# Side-chain swaps in a nanobody against a Shewanella nuclease

The target is a nuclease from Shewanella, possibly a single domain of it.

Target sequence: MSDAVWYLYMIRCRQGQLYTGITTDIARRFKEHQTGGAKAAKYLKGKGPLKLCYQEQVGNHSAALKREIVVKKLNKNAKLALIQSDAS

Starting nanobody, numbered sequentially along the chain: EVQLVESGGGVVQPGGSLRLSCAASGFTVSKRNLYWYRQAAGIERELIASIVPDGTAIYVDSVKGRFTISRDNSENTMYLQMNSLRAEDTGLYYCAAGRRIGPYPFSQYWGQGTLVTVSS

All structures and outcomes here are computed rather than measured, so experiments could show different effects on binding.

## 1. N33→E

The swap N33→E, in the binder's CDR1, scores far below the starting design. The asparagine rests against target L82 and hydrogen bonds to its backbone, whereas the glutamate variant has no reliably predicted binding mode. An amide can donate a hydrogen bond to a backbone carbonyl and a carboxylate cannot, which may explain the loss. The starting design remains the running best.

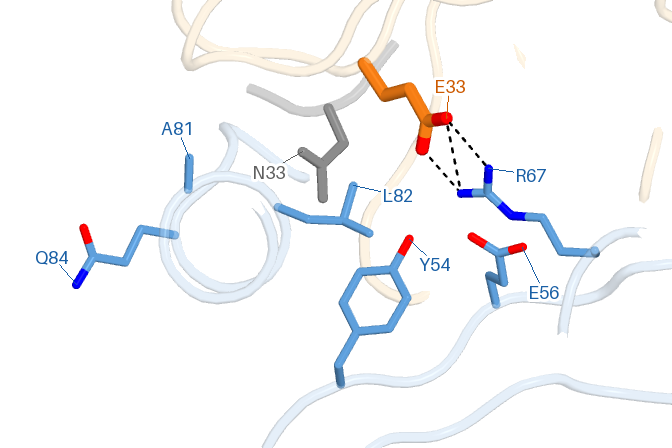
N33→E near target A81, L82 and Q84, with the old side chain in gray, the new one in orange and target residues in blue. In every panel, a dashed line is a polar contact in that particular model; only those that persist from model to model count as bonds in the text.

## 2. N33→L + S50→W + P105→Q

With N33→L + S50→W + P105→Q, one swap in each CDR, the modelled interface deteriorates sharply. Beforehand, binder N33 hydrogen bonds to the backbone of target L82 and binder S50 to target R67, while P105 has no lasting contact. Afterwards, the nanobody cannot be placed with confidence. Replacing small polar groups with hydrophobic ones is a plausible cause, but this variant does not separate the swaps.

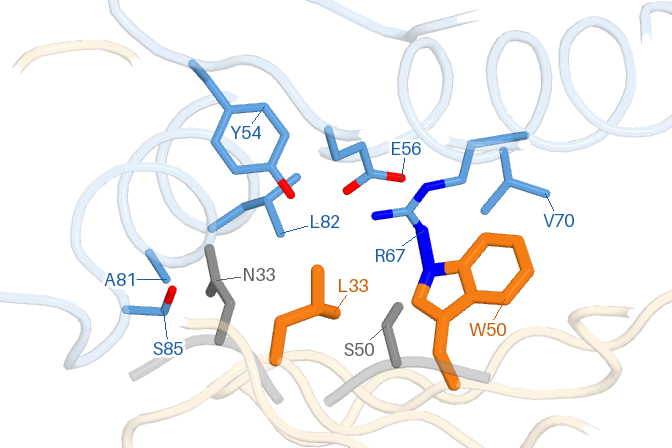
N33→L and S50→W, with target R67, V70 and L82.

## 3. I58→Q

I58→Q, in CDR2, is predicted to destabilize the complex severely. The isoleucine lies against target R67, V70 and L74, a surface that offers mostly aliphatic carbon. With glutamine, the binding geometry becomes uncertain. Lost packing may contribute, although one swap cannot establish that the position needs a hydrophobic residue.

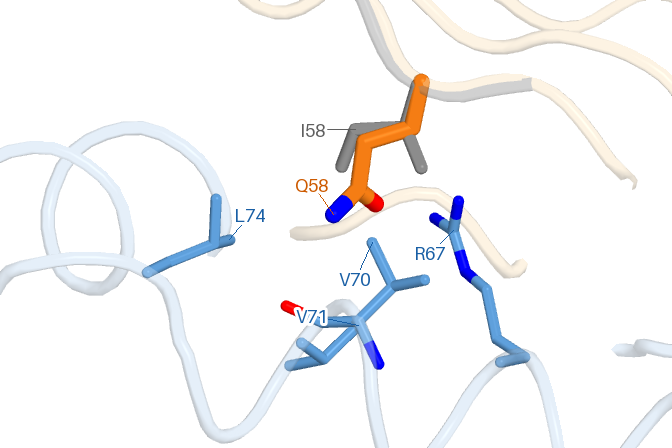
I58→Q overlaid on the earlier pose, with target R67, V70, V71 and L74.

## 4. S50→W

On its own, the CDR2 swap S50→W has a strongly negative predicted effect. It removes the hydroxyl that hydrogen bonds to target R67, and no dependable complex emerges. The large indole probably cannot reproduce that bond in the space a serine occupies. This swap is enough to cause a loss like that of variant 2, which leaves the effects of the other swaps there unresolved.

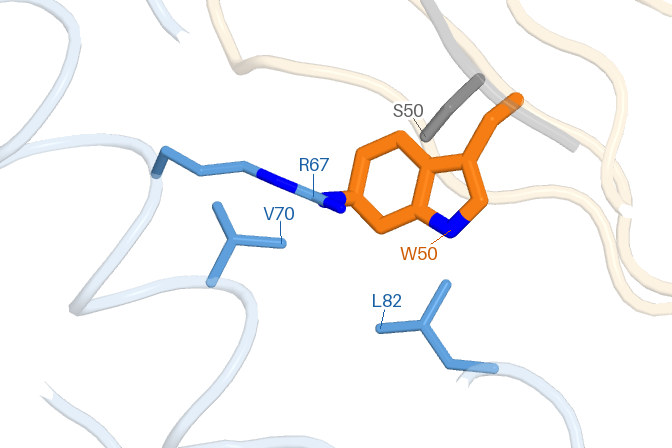
S50→W beside target R67, V70 and L82.

## 5. F106→N

The CDR3 swap F106→N scores above the starting design and becomes the running best. Phenylalanine lies against target Q55 and E56, whereas asparagine only grazes Q55. The nanobody also shifts: its N33 gains a hydrogen bond to target S85, its P53 settles against the same serine, and its I58 leaves target R67. The benefit may come from this repositioning, since the asparagine itself makes little contact.

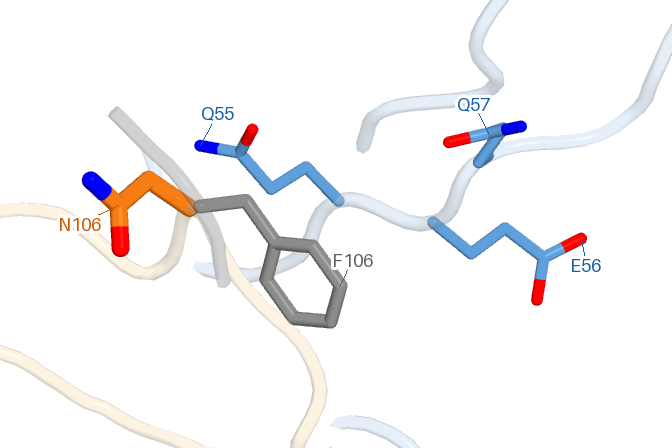
F106→N beside target Q55, E56 and Q57.

## 6. G98→I + P105→L + N106→D

Combining G98→I + P105→L + N106→D in CDR3 gives a variant that scores below the running best. Binder residue 98 trades a faint contact with target D86 for equally faint ones with Y54 and Q55. L105 finds no stable partner, and D106 only brushes target Q55, as asparagine does. Elsewhere, binder R32 gains packing against target D86, but N33 and P53 lose their hold on target S85. The added hydrophobic groups seem to bury too little to compensate.

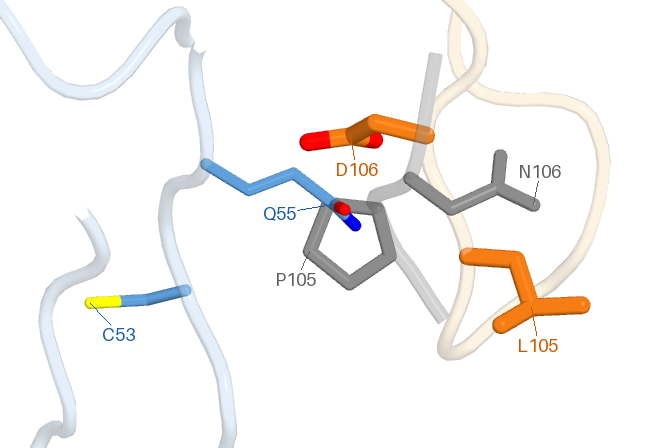
P105→L and N106→D near target C53 and Q55, with the earlier binder overlaid on the new pose.

## 7. T56→S + G98→A + S107→I

The predicted effect of T56→S + G98→A + S107→I, spanning CDR2 and CDR3, is strongly negative. In the running best, T56 has no consistent target contact, G98 skims target D86 and S107 skims target Q55. The variant nevertheless lacks a well-defined binding mode, and these marginal contacts do not explain so large a loss.

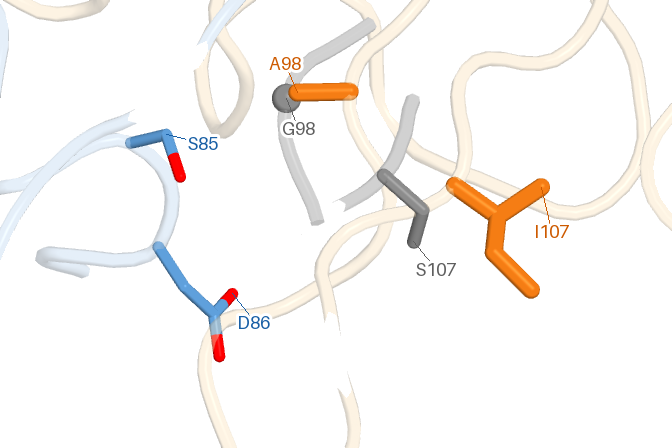
S107→I and G98→A, with target S85 and D86.

## 8. P105→H

P105→H, in CDR3, is predicted to destabilize the complex. Proline makes no persistent contact, and histidine reaches only the edge of target Q55, while binder Y35 loses its packing against target E56. Because proline restricts the backbone, it may help indirectly by holding the loop in shape.

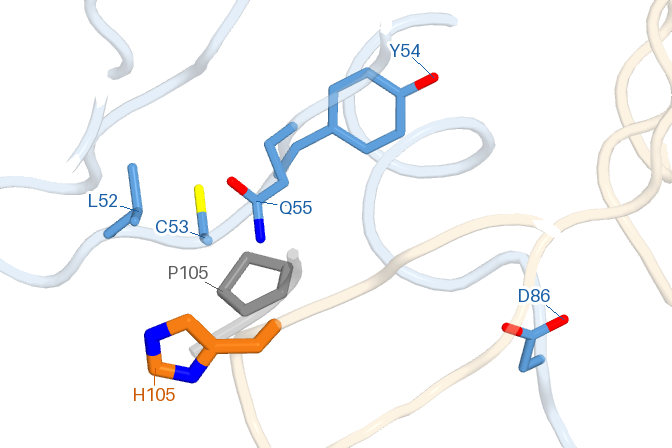
P105→H, with target L52 to Q55 and D86.

## 9. R99→K + P105→E + S107→D

The modelled interface deteriorates when CDR3 carries R99→K + P105→E + S107→D. Binder positions 99 and 107 lose their light contacts with target D86 and Q55, respectively, and E105 only just reaches target C53. Added negative charge near a surface bearing E56 and D86 could be unfavorable, as could removal of the proline, but the contacts point to no single cause.

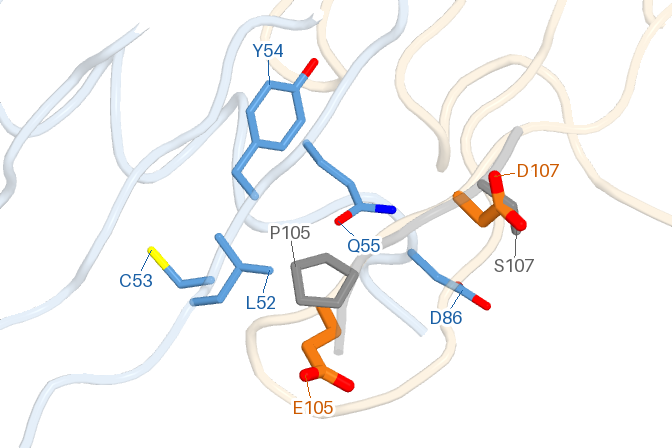
P105→E and S107→D, with target C53, Q55 and D86.

## 10. P105→D + N106→Y + Q108→E

The CDR3 variant P105→D + N106→Y + Q108→E scores far below the running best. The original residues contribute little directly: P105 has no regular partner, N106 brushes target Q55, and Q108 brushes target E56 and Q57. After the swaps, the nanobody's placement is unreliable. New carboxylates near target E56, a bulky phenol and a less constrained loop are all possible contributors.

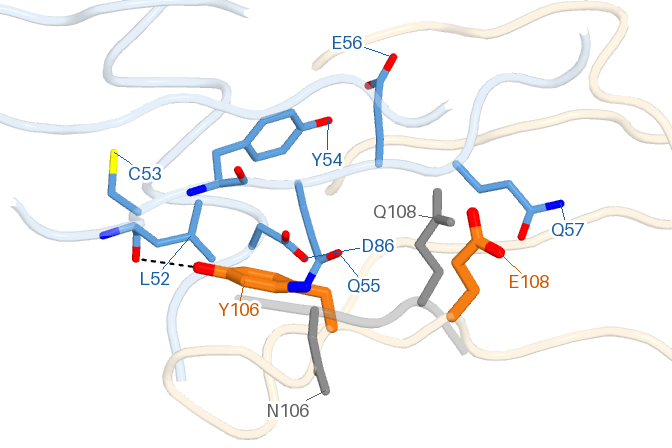
N106→Y and Q108→E, with target L52 to Q57 and D86.

## 11. S50→G

S50→G, in CDR2, is predicted to destabilize the complex greatly. Glycine has no side chain to take over the serine's hydrogen bond with target R67, and the variant yields no trustworthy arrangement of the two chains. Since glycine and tryptophan both fare poorly, the position appears to favor a hydroxyl on a small side chain.

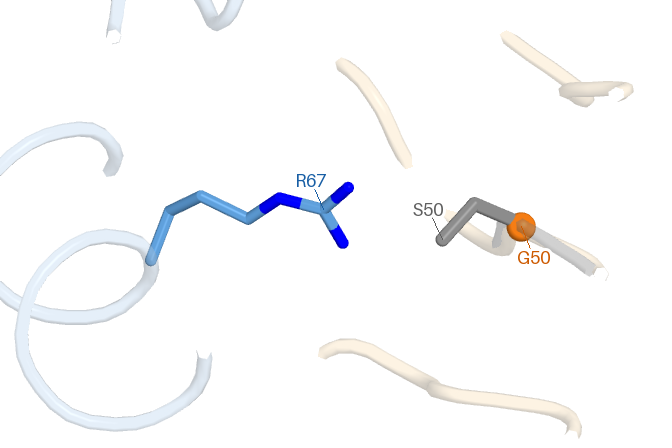
S50→G overlaid on the earlier pose, beside target R67.

## 12. Y35→K

For the CDR1 swap Y35→K, the predicted effect is negative. Like tyrosine, lysine hydrogen bonds to target Y54 and lies against E56, so the contacts alone do not account for the difference. A rigid ring may present its polar group at a lower entropic cost than a flexible, charged chain.

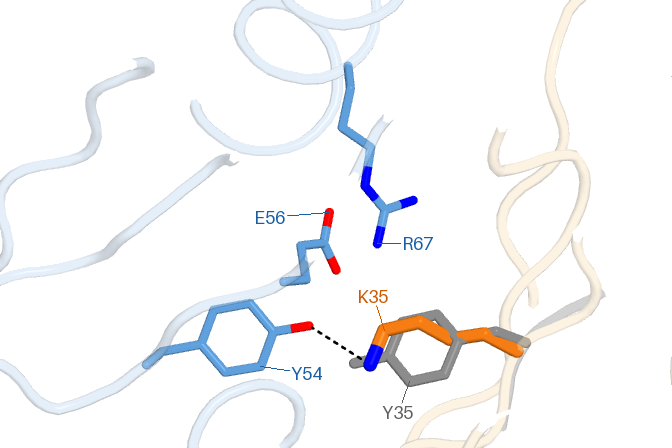
Y35→K beside target Y54, E56 and R67.

## 13. V29→F + K31→N + G98→R

With V29→F + K31→N + G98→R, the modelled interface improves, and all three swaps enter the running best. In CDR1, residue 29 has no sustained target contact before or after, and residue 31 moves from grazing target S85 to grazing D86 and A87.

The larger change is in CDR3. Where glycine hardly meets target D86, R98 hydrogen bonds to the backbone of target C53 and I83 and lies against Y54 and I83. Arginine's reach and multiple donors suit a site between a strand and a helix. It is the likeliest source of the gain, although no variant tests it alone.

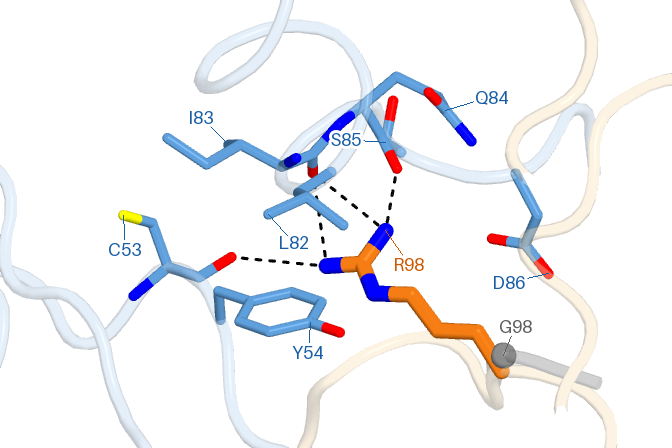
G98→R among target C53, Y54, I83 and D86.

## 14. N31→M

N31→M, in CDR1, scores below the running best. Asparagine makes glancing contact with target D86 and A87, while methionine keeps no consistent contact at all. A short polar residue may suit this edge of the interface better than a longer hydrophobic one left without a partner.

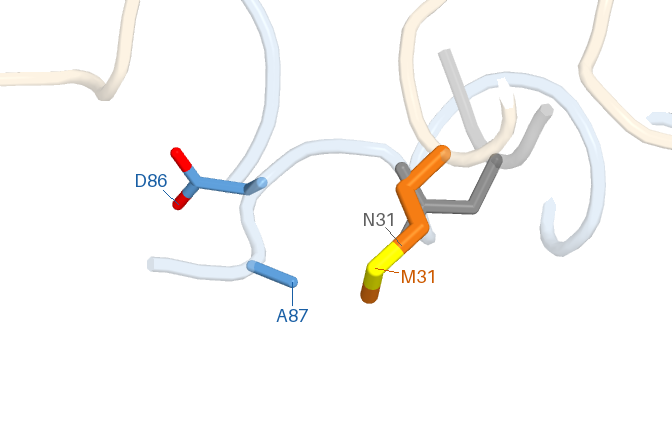
N31→M near target D86 and A87.

## 15. N31→T + N33→Q + N106→S

Together, N31→T + N33→Q + N106→S have a strongly negative predicted effect. Binder N31 and N106 touch the target only lightly, whereas N33 sits against target L82 and bonds to its backbone. The variant has no convincing docked position. Glutamine's extra methylene might carry the amide past its partner, in keeping with the sensitivity seen in variant 1, but the other swaps cannot be excluded.

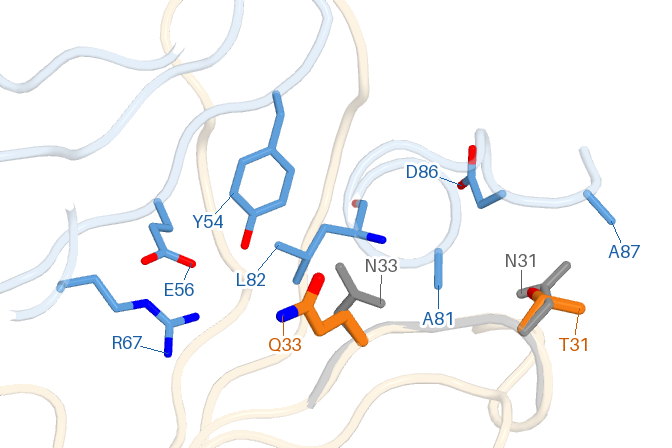
N33→Q and N31→T overlaid on the earlier pose, with target L82, D86 and A87.

## 16. Y35→I + I58→W + R98→H

Y35→I + I58→W + R98→H is predicted to destabilize the complex severely. Each replaced residue has partners on the target: Y54 and E56 for Y35, L74 for I58, and C53, Y54 and I83 for R98. No binding mode can be assigned confidently to the variant. Isoleucine lacks the tyrosine hydroxyl, tryptophan adds bulk and histidine lacks arginine's reach, so any of them could contribute.

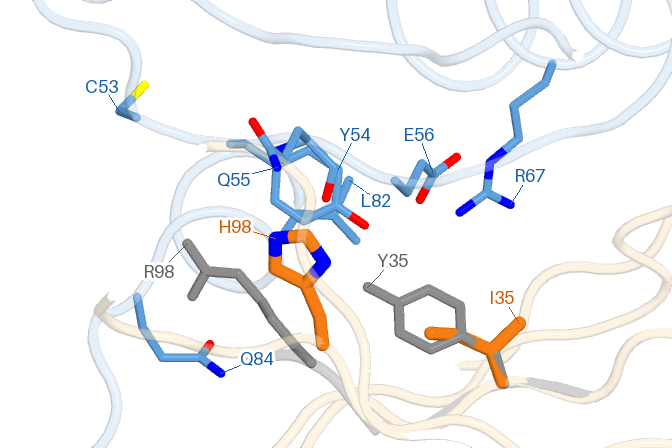
R98→H and Y35→I overlaid on the earlier pose, with target C53, Y54, E56 and L82.

## 17. N31→T + I58→E + N106→F

N31→T + I58→E + N106→F is predicted to stabilize the complex, and this variant becomes the running best. T31 lightly touches target S85 instead of D86 and A87. E58 lies against target V70, where isoleucine meets L74. The restored F106 replaces a slight contact with target Q55 by packing across Y7, I26, Q55, E56 and Q57.

Elsewhere, binder R98 gains packing against target D86, and binder I101 gains packing against target L52 and a backbone hydrogen bond with D86. Binder N33 loses its packing against target L82.

Phenylalanine ranks below asparagine in variant 5, so its value may depend on its surroundings, perhaps on a CDR3 anchored by R98. The gain cannot be assigned to any one swap.

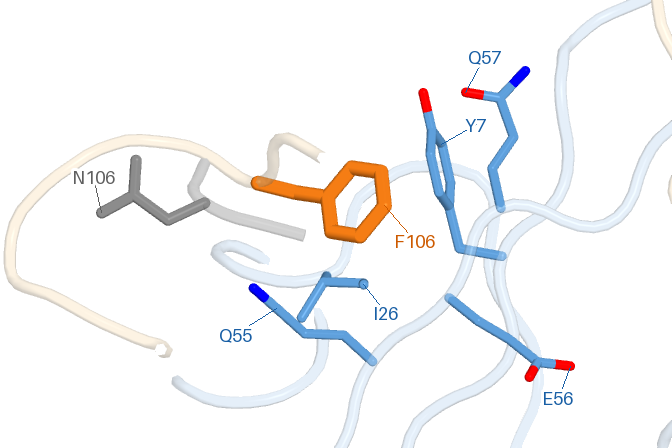
N106→F among target Y7, I26, Q55, E56 and Q57.

## 18. R32→F + S50→E + R100→K

The modelled interface deteriorates sharply with R32→F + S50→E + R100→K. In the running best, R32 skims target S85, S50 hydrogen bonds to target R67, and R100 rests on target D86. The variant's orientation on the target is uncertain. Glutamate could in principle pair with R67, but the result is consistent with the other losses on replacing S50. Removing the arginines may also matter.

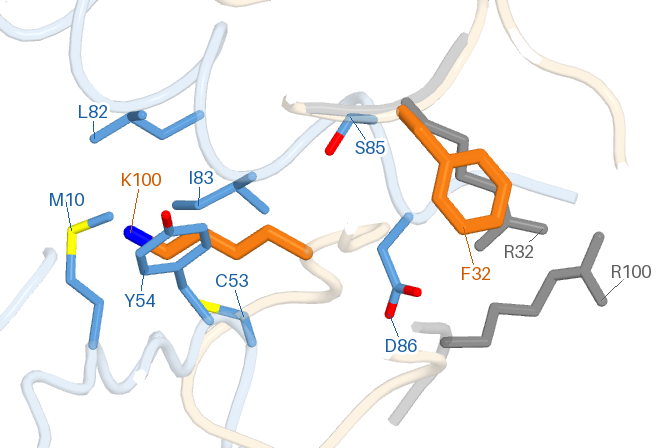
R100→K and R32→F overlaid on the earlier pose, with target I83, S85 and D86.

## 19. T31→N + E58→I + F106→Y

The variant T31→N + E58→I + F106→Y scores far below the running best. Binder residue 31 still grazes target S85, and residue 58 exchanges target V70 for R67, L74 and L82. Y106 keeps most of the phenylalanine's contacts and adds a hydrogen bond to the backbone of target Q57, but loses I26. Meanwhile, binder R98 loses its bonds to the backbone of target C53 and L82 and its packing against Y54. The new local contacts may therefore come at the cost of the arginine's fit, though which swap is responsible remains open.

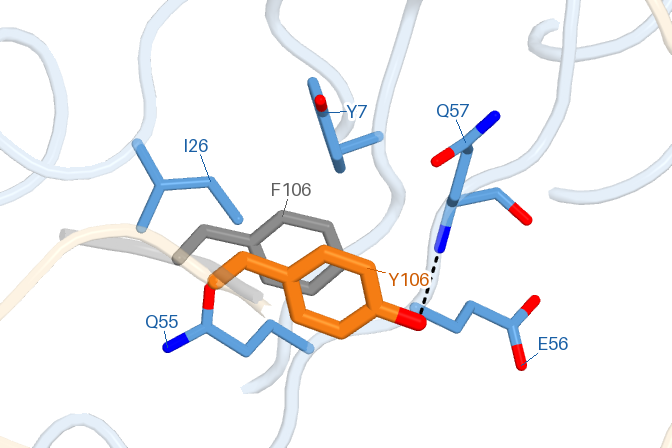
F106→Y among target Y7, I26, Q55, E56 and Q57.

## Overall best design

Variant 17 is the overall best and scores far above the starting design. It carries V29→F + K31→T + I58→E + G98→R, with position 106 back at phenylalanine, and its interface is predicted with confidence.

Final sequence: EVQLVESGGGVVQPGGSLRLSCAASGFTFSTRNLYWYRQAAGIERELIASIVPDGTAEYVDSVKGRFTISRDNSENTMYLQMNSLRAEDTGLYYCAARRRIGPYPFSQYWGQGTLVTVSS

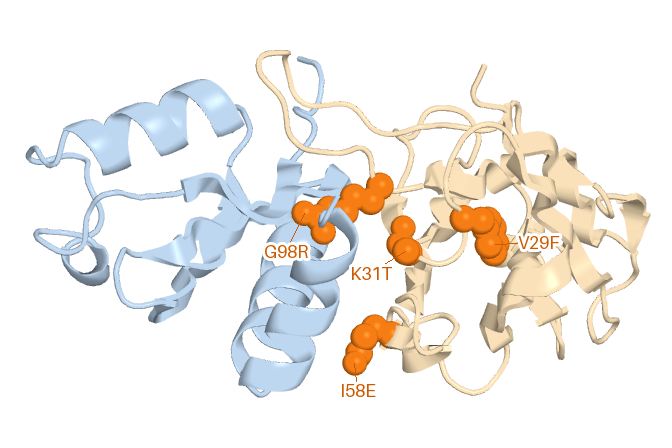
The final complex, with the target in pale blue, the binder in pale orange and side chains that differ from the start as orange spheres.

## What this target wants from a binder

The predictions favor a binder that engages both the target strand from L52 to V58 and the helix from A81 to D86. A long cationic donor at binder position 98 joins the two: arginine bonds to the backbone of target C53, L82 and I83, hydrogen bonds to S85 and forms a salt bridge with D86. With it in place, binder I101 and F106 supply hydrophobic packing along the strand. Framework residues Y37 and L47, which no variant alters, bond to the backbone of target Q57 and V58.

The favored polar contacts look closely fitted: a short amide at binder position 33 for target L82 and S85, a tyrosine at 35 for target Y54, and a serine at 50 for target R67. Binder position 58 packs near target V70 and L74 but follows no simple polarity rule, since glutamine alone fares badly and glutamate belongs to the best combination.

The predictions disfavor replacing binder N33, Y35 or S50, placing methionine at 31, and removing P105, despite its lack of direct contact. Combinations that add acidic residues to CDR3 or put tyrosine at 106 also rank lower, although those swaps are never tested alone.